# Design review: a minibinder against a DinB family protein

The target is a DinB family protein from Bacilli.

Target sequence: MMYRKVEDFIQEWKQESQLTLSVLQSLTDEKLGQAIEEGHNTLGWLGWHLTTSPVFFVGQLGLNLNVDLANKQPSSASVIKDSYDRVSKALLNAVEQVNSDAFMEEELEALGATLTKGAMLRLLLNHQAHHRGQMIVLLRQAGLTVPGLYGPTKEQSR

Starting binder sequence: DLNLDFSDVDIDWFKGYKKFDAQAGTAAFDLFSGKFGLNKNDPKHVKAAIKFGEYVNKEYIKKFGN

A model of the two together, with the target as the first chain:
């Protein structure tokens, strides 16, 4: 699956990035170390990975996000959340400058494969949703608030 | 350019893929990020992440033939 229209990606990114931001808003400094078990990816790592990976994905498209981020995972949950907000807005601004849907059909070599730029953006969205889902499980294990994303949570439904 | 040592990577982690496609490449990117981190302020580190994906692809094809 690939995006064929720039506007379709823009609309989905606006919604999906806000869902990710709602998950990041539940993080606390004290729980950044929460993992399914020792040696696995933590809430802090996942939150930072979601923040930094769009720069990697979109940079390969020839778009520059022009965003300033820390060199390593912050120890502050609020810094992770604020950094994601800046990245998500910078990504939106960069894609909004694309003048033609023909961009989505341009091919590149990335991720060990040949794919279109629209397919790369689809993978970015899927990658975001995948790791966001991992964070939901860890938020519950950590005793943190689990926001409603694609349906009511236990907290919302009573 | 950074010359990270990729030789310790367990290619069997990818045996569940039927071919090395962009989803397998995304999994390689995640493995790189966990093993070496991703420092977006260092373009050499970003290039190393790209080289890692290429390395895993070659080793995957060598071991699984696809």
């Amino acid at each position: 699956m690939m995006y064929r229209k720039v506007e379709d990606f823009i609309q989905e990114w606006k919604q999906e990035s806000q869902l990710t931001l709602s998950v990041l808003q539940s993080l606390t400094d004290e729980k950044l170390g929460q993992a399914i078990e020792e040696g696995h990816n933590t809430l802090g790592w996942l939150g930072w990975h979601l923040t930094t990976s769009p720069v990697f994905f979109v940079g390969q498209l020839g778009l520059n996000l022009n965003v300033d981020l820390a060199n390593k995972q912050p120890s502050s949950a609020s810094v992770i959340k604020d950094s994601y907000d800046r990245v998500s807005k910078a990504l939106l601004n960069a894609v909004e400058q694309v003048n033609s849907d023909a961009f989505m059909e341009e091919e590149l070599e990335a991720l060990g494969a040949t794919l279109t730029k629209g397919a790369m953006l689809r993978l970015l969205l899927n990658h975001q949703a995948h790791h966001r889902g991992q964070m939901i499980v860890l938020l519950r294990q950590a005793g943190l608030t689990v926001p409603g994303l694609y349906g009511p949570t236990k907290e919302q439904s009573r | 350019d950074l010359n990270l040592d990729f030789s310790d990577v367990d290619i069997d982690w990818f045996k569940g893929y039927k071919k090395f496609d962009a989803q397998a490449g995304t999994a390689a990117f995640d493995l790189f990020s966990g093993k070496f981190g991703l420092n977006k302020n260092d373009p050499k580190h970003v290039k190393a992440a790209i080289k890692f994906g290429e390395y895993v692809n070659k080793e995957y094809i060598k071991k699984f033939g696809n």

All structures and binding outcomes here are computed predictions, and none has been checked by experiment.

## Binder helices 2 and 3

V46A leaves predicted affinity far below that of the starting design, which serves as the first baseline. V46, in binder helix 3, rests against target F56, and with alanine there the binder cannot be placed on the target with any confidence. The methyl groups of valine probably supply hydrophobic cover that the aromatic ring needs, although no reliable structure of the variant confirms this. Valine stays.

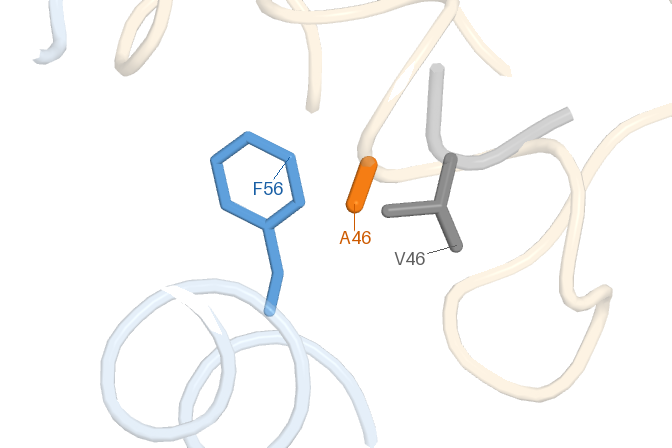
V46A, laid onto the earlier design's pose beside target F56, with the old side chain in gray, the new one in orange and the target residue in blue. Each close-up shows one of several predicted models, with close polar atoms joined by dashes; the text counts only contacts that most of the models share.

Relative to the baseline, N57K improves predicted binding. Further along helix 3, N57 forms a hydrogen bond to the backbone of G112 in a target loop. Lysine keeps that bond and also lies against the glycine. Because glycine leaves its backbone exposed, a long side chain can plausibly settle along it while bonding through its tip. N57K joins the baseline.

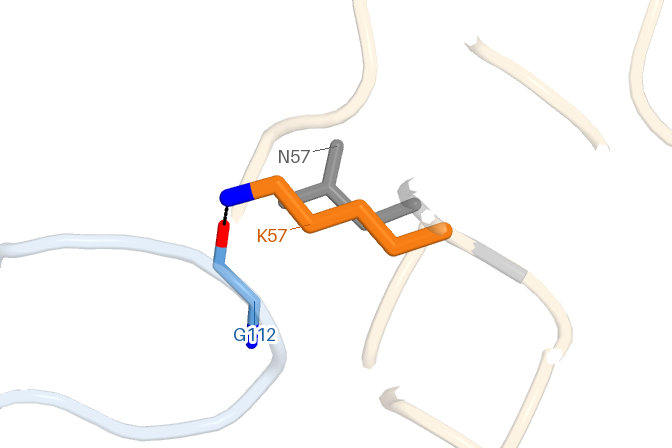
N57K beside target G112.

With D30V introduced, the computed affinity falls sharply. D30, in binder helix 2, forms hydrogen bonds with target H49, H127 and H131, whereas the valine variant has no dependable binding arrangement. A hydrocarbon side chain cannot accept hydrogen bonds, so the likely cause is that the histidine cluster loses its polar partner. The baseline keeps D30.

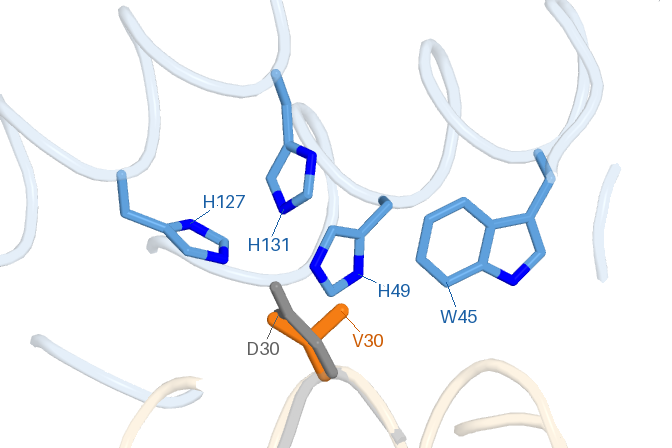
D30V, laid onto the earlier design's pose, with target W45, H49, H127 and H131.

Modelling suggests that with G34K the binder gains affinity. G34, in helix 2, only grazes target W45. Lysine reaches toward target G39, H40 and N41 as well, but these contacts are too faint to explain the gain. Replacing a flexible glycine may also steady the helix. G34K is carried forward.

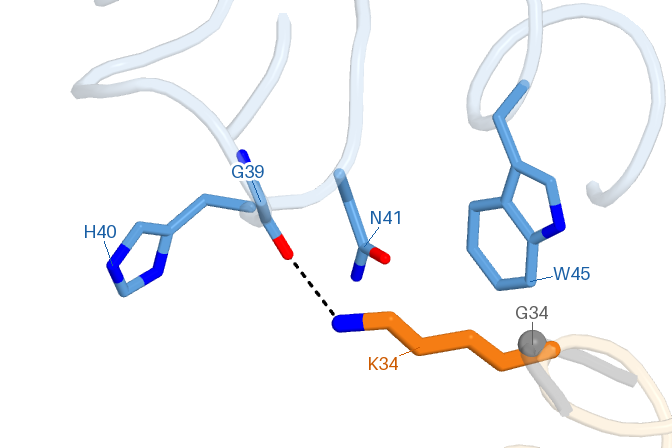
G34K near target G39, H40, N41 and W45.

## The binder loops and the histidine cluster

K40P moves predicted binding steeply upward. In the binder loop between helices 2 and 3, K40 leans on target V55, while proline nestles against T52, V55, F56 and L69. Next door, binder N41 shifts its hydrogen bond from the backbone of target L69 to that of V67. The compact nonpolar ring seems to suit this largely hydrophobic patch, and it may also stiffen the loop in a useful shape. This variant becomes the baseline.

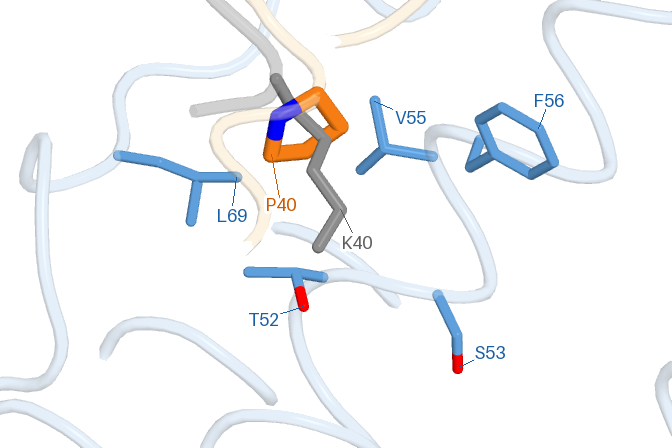
K40P with target T52, S53, V55, F56 and L69.

For D30Q, predicted binding is much lower. The aspartate's hydrogen bonds to target H49, H127 and H131 disappear, and glutamine merely brushes target N41, W45, H49 and H131. Binder T26, K34 and L38 also lose contacts, and new ones from binder A22 and N41 do not compensate. Since both valine and a neutral amide fare badly, the histidines appear to need the charge of aspartate, its short reach, or both. D30 remains.

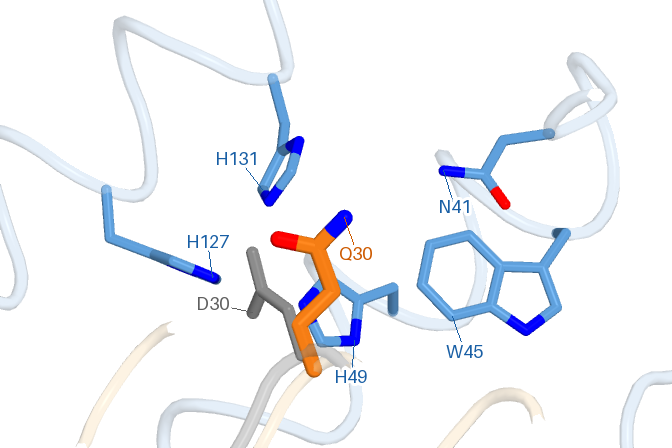
D30Q among target N41, W45, H49, H127 and H131.

F20Y retains about the same predicted affinity as the baseline. Either ring at this binder loop position lies against target G112, and the added hydroxyl finds no evident partner. The substitution is not adopted.

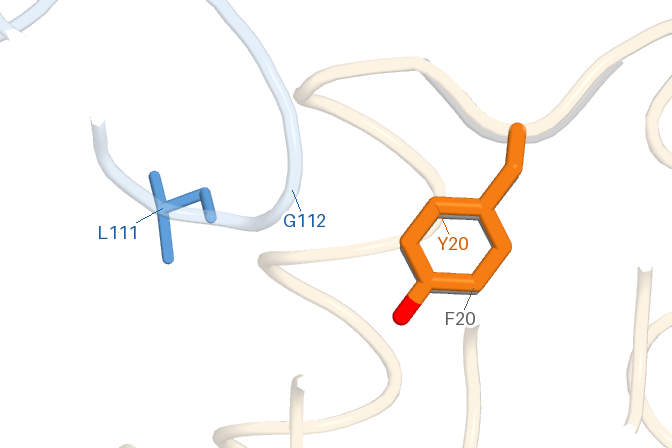
F20Y beside target L111 and G112.

## Around target H49, L111 and V55

Compared with the baseline, S33D+G53I improves modelled binding. In helix 2, S33 has only slight contact with target W45 and H49, whereas aspartate sits against both and forms a hydrogen bond to H49. In helix 3, G53 has no consistent partner, whereas isoleucine reaches target L111. Binder D30, K34 and L38 give up some contact in exchange. A further carboxylate near the histidines and a new hydrophobic pairing are both plausible benefits, but this variant cannot separate them. Both enter the baseline.

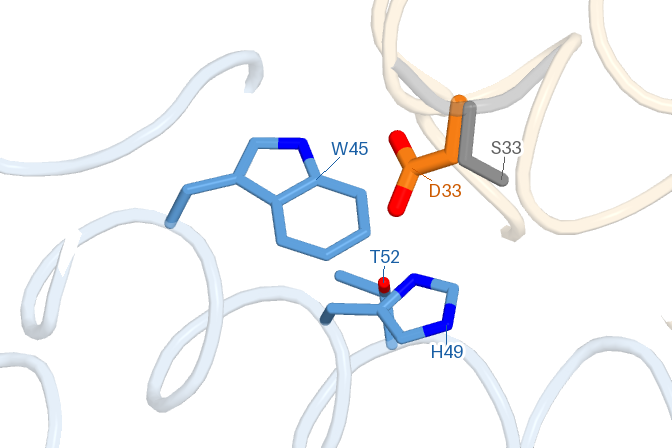
S33D with target W45, H49 and T52.

With I53V in place, predicted affinity holds steady. Valine still meets target L111, and binder D30 regains close contact with target H127. A smaller branched side chain appears sufficient here, but it offers no clear advantage, so I53 stays.

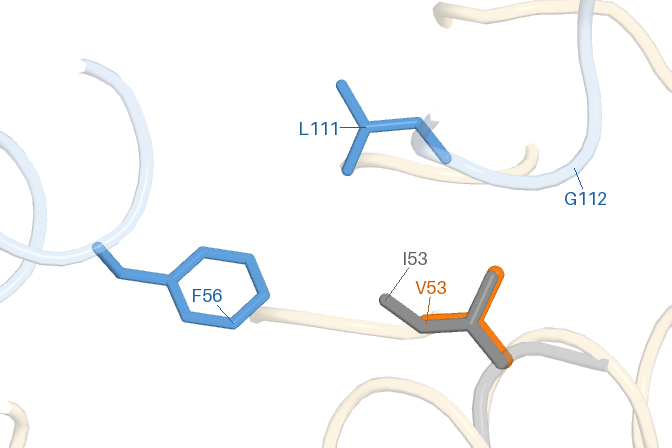
I53V near target F56, L111 and G112.

Modelling indicates that N39K+P40F costs the binder affinity. At loop position 39, lysine preserves both the hydrogen bond and the close contact that asparagine makes with target N71. At position 40, phenylalanine keeps target T52 and V55 but touches F56 in place of L69. These modest changes do not clearly explain the decline. Losing the rigidity of proline is one possibility, though neither substitution is tested alone. Both are set aside.

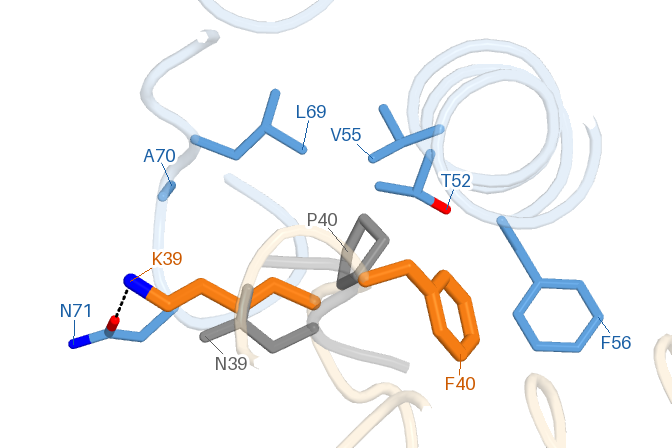
N39K+P40F with target T52, V55, F56, L69, A70 and N71.

D33K sends predicted binding downward. Lysine forms hydrogen bonds with target H49, T52 and S53, but it gives up the aspartate's contact with target W45, and binder K34 loses its hold on that ring too. Leaving the tryptophan, or bringing positive charge near the histidines, may outweigh the new bonds. Added hydrogen bonds alone are therefore a poor guide. D33 is kept.

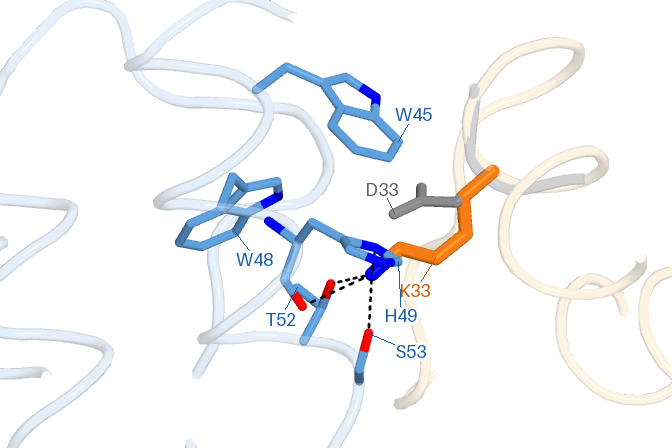
D33K among target W45, W48, H49, T52 and S53.

## The target loops and neighbouring helices

For T26I, expected binding is steady. T26, in binder helix 2, rests on target H127. Isoleucine keeps that contact and extends to target L111 and L123, while binder A22 also meets L111. The contacts do not explain why this wider hydrophobic coverage brings no gain. The baseline keeps threonine.

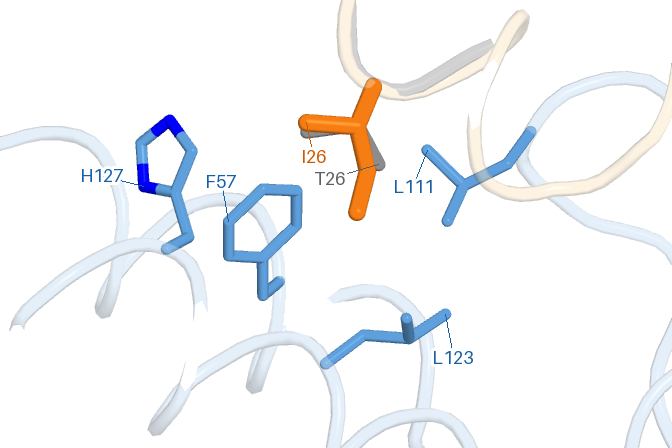
T26I with target F57, L111, L123 and H127.

P40K+K57R diminishes predicted affinity versus the baseline. The restored K40 lies along target V55, V67 and L69 and bonds to the V67 backbone, but lacks the proline's contact with T52. R57 stays against target G112 while losing the hydrogen bond to its backbone. The earlier result for K40P makes the removal of proline a likely contributor, and the share due to arginine is unknown. Neither is carried forward.

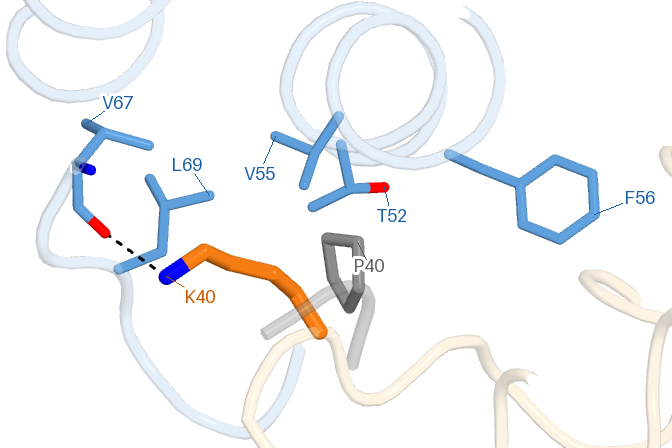
P40K with target T52, V55, F56, V67 and L69.

Under K34Q, computed binding persists essentially unchanged. In the current baseline, binder K34 forms a hydrogen bond to target N41 and leans on target W45. Glutamine touches both without that bond, so neither the bond nor the positive charge seems essential. This fits the idea that either residue supports helix 2 better than glycine would. K34 stays.

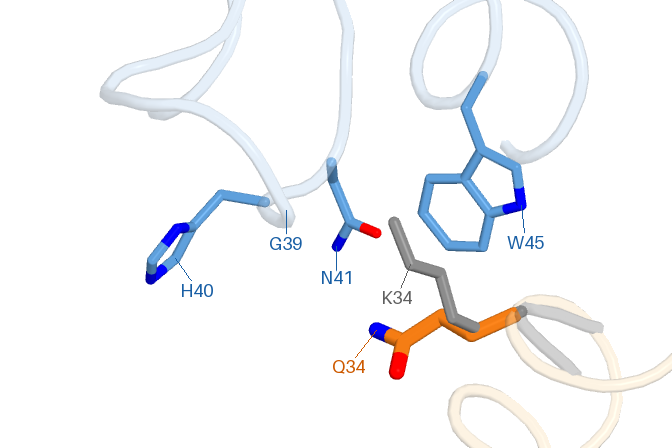
K34Q near target G39, H40, N41 and W45.

With N41R introduced in the binder loop, predicted affinity stays level. Asparagine bonds to the backbone of target V67, while arginine bonds to the backbones of both V67 and L69 and lies against them. Binder P40 meanwhile loses contact with L69, a trade that may cancel any benefit. Asparagine is retained.

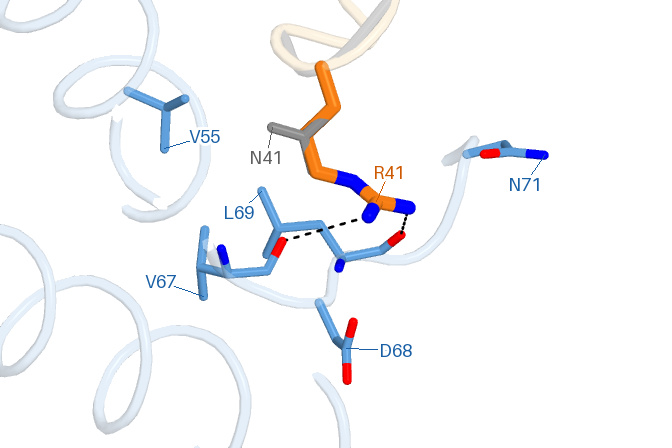
Binder N41R with target V55, V67, D68, L69 and N71.

Modelling suggests that the binder loses affinity with D33E+I53S. Glutamate preserves the aspartate's interactions with target W45 and H49 and adds a hydrogen bond to T52. Serine, small and polar, loses the isoleucine's contact with target L111 and finds no lasting replacement. That loss is the more visible explanation, but a cost from the longer acidic side chain cannot be excluded. The baseline is unchanged.

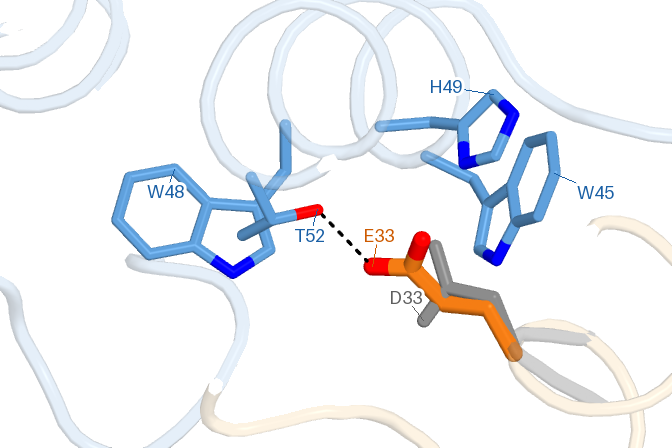
D33E with target W45, W48, H49 and T52.

E54M shifts predicted binding in neither direction. Glutamate and methionine at this helix 3 position both only skim target G112, which probably explains why exchanging a charged side chain for a nonpolar one matters so little. E54 stays.

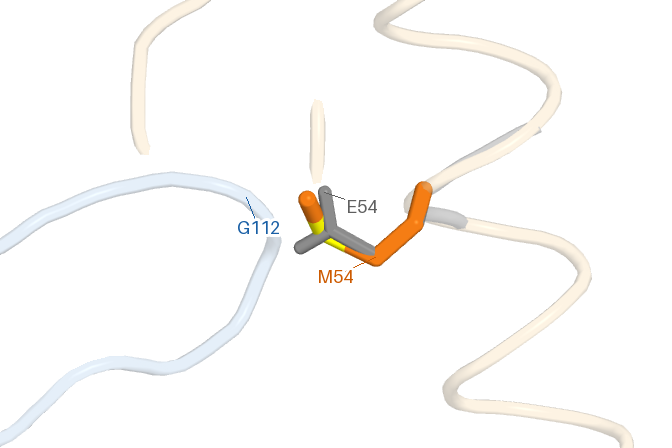
E54M beside target G112.

## The whole interface

The best design overall carries S33D+G34K+K40P+G53I+N57K. Its predicted binding is far better than that of the starting design, and its interface is modelled with confidence.

Final binder sequence: DLNLDFSDVDIDWFKGYKKFDAQAGTAAFDLFDKKFGLNPNDPKHVKAAIKFIEYVKKEYIKKFGN

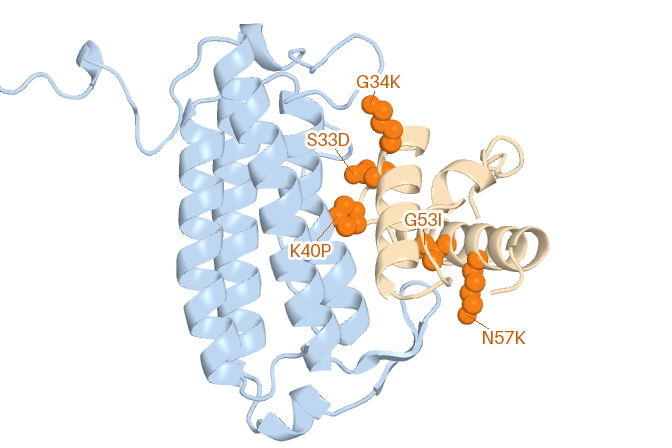
The final complex, with the target in pale blue, the binder in pale orange and the side chains that differ from the start as orange spheres.

The predictions favor a binder that presents acidic side chains to the target's histidines. Binder D30 is central, bonding to H49, H127 and H131, and neither valine nor glutamine can stand in for it. Binder D33 adds contact with target H49 and W45, and reversing its charge with lysine is unfavorable.

Beside this polar site, the predictions favor hydrophobic cover for target F56, supplied by binder F29, L38, V46, A49 and I50. Only V46 is tested among these, and shortening it to alanine should be avoided. Binder position 40 does best with proline against target T52, V55 and L69, while variants carrying lysine or phenylalanine there fare worse.

At target L111 and G112, the favored designs have isoleucine or valine at binder position 53, although that preference over glycine or serine rests on paired substitutions. They also have lysine at position 57, combining close contact with a backbone hydrogen bond. Binder position 34 accepts lysine or glutamine and is better without glycine. Binder positions 20, 26, 41 and 54 tolerate the substitutions tried without predicted gain, so they offer room for variation while the acidic anchor, the loop proline and the cover over F56 are preserved.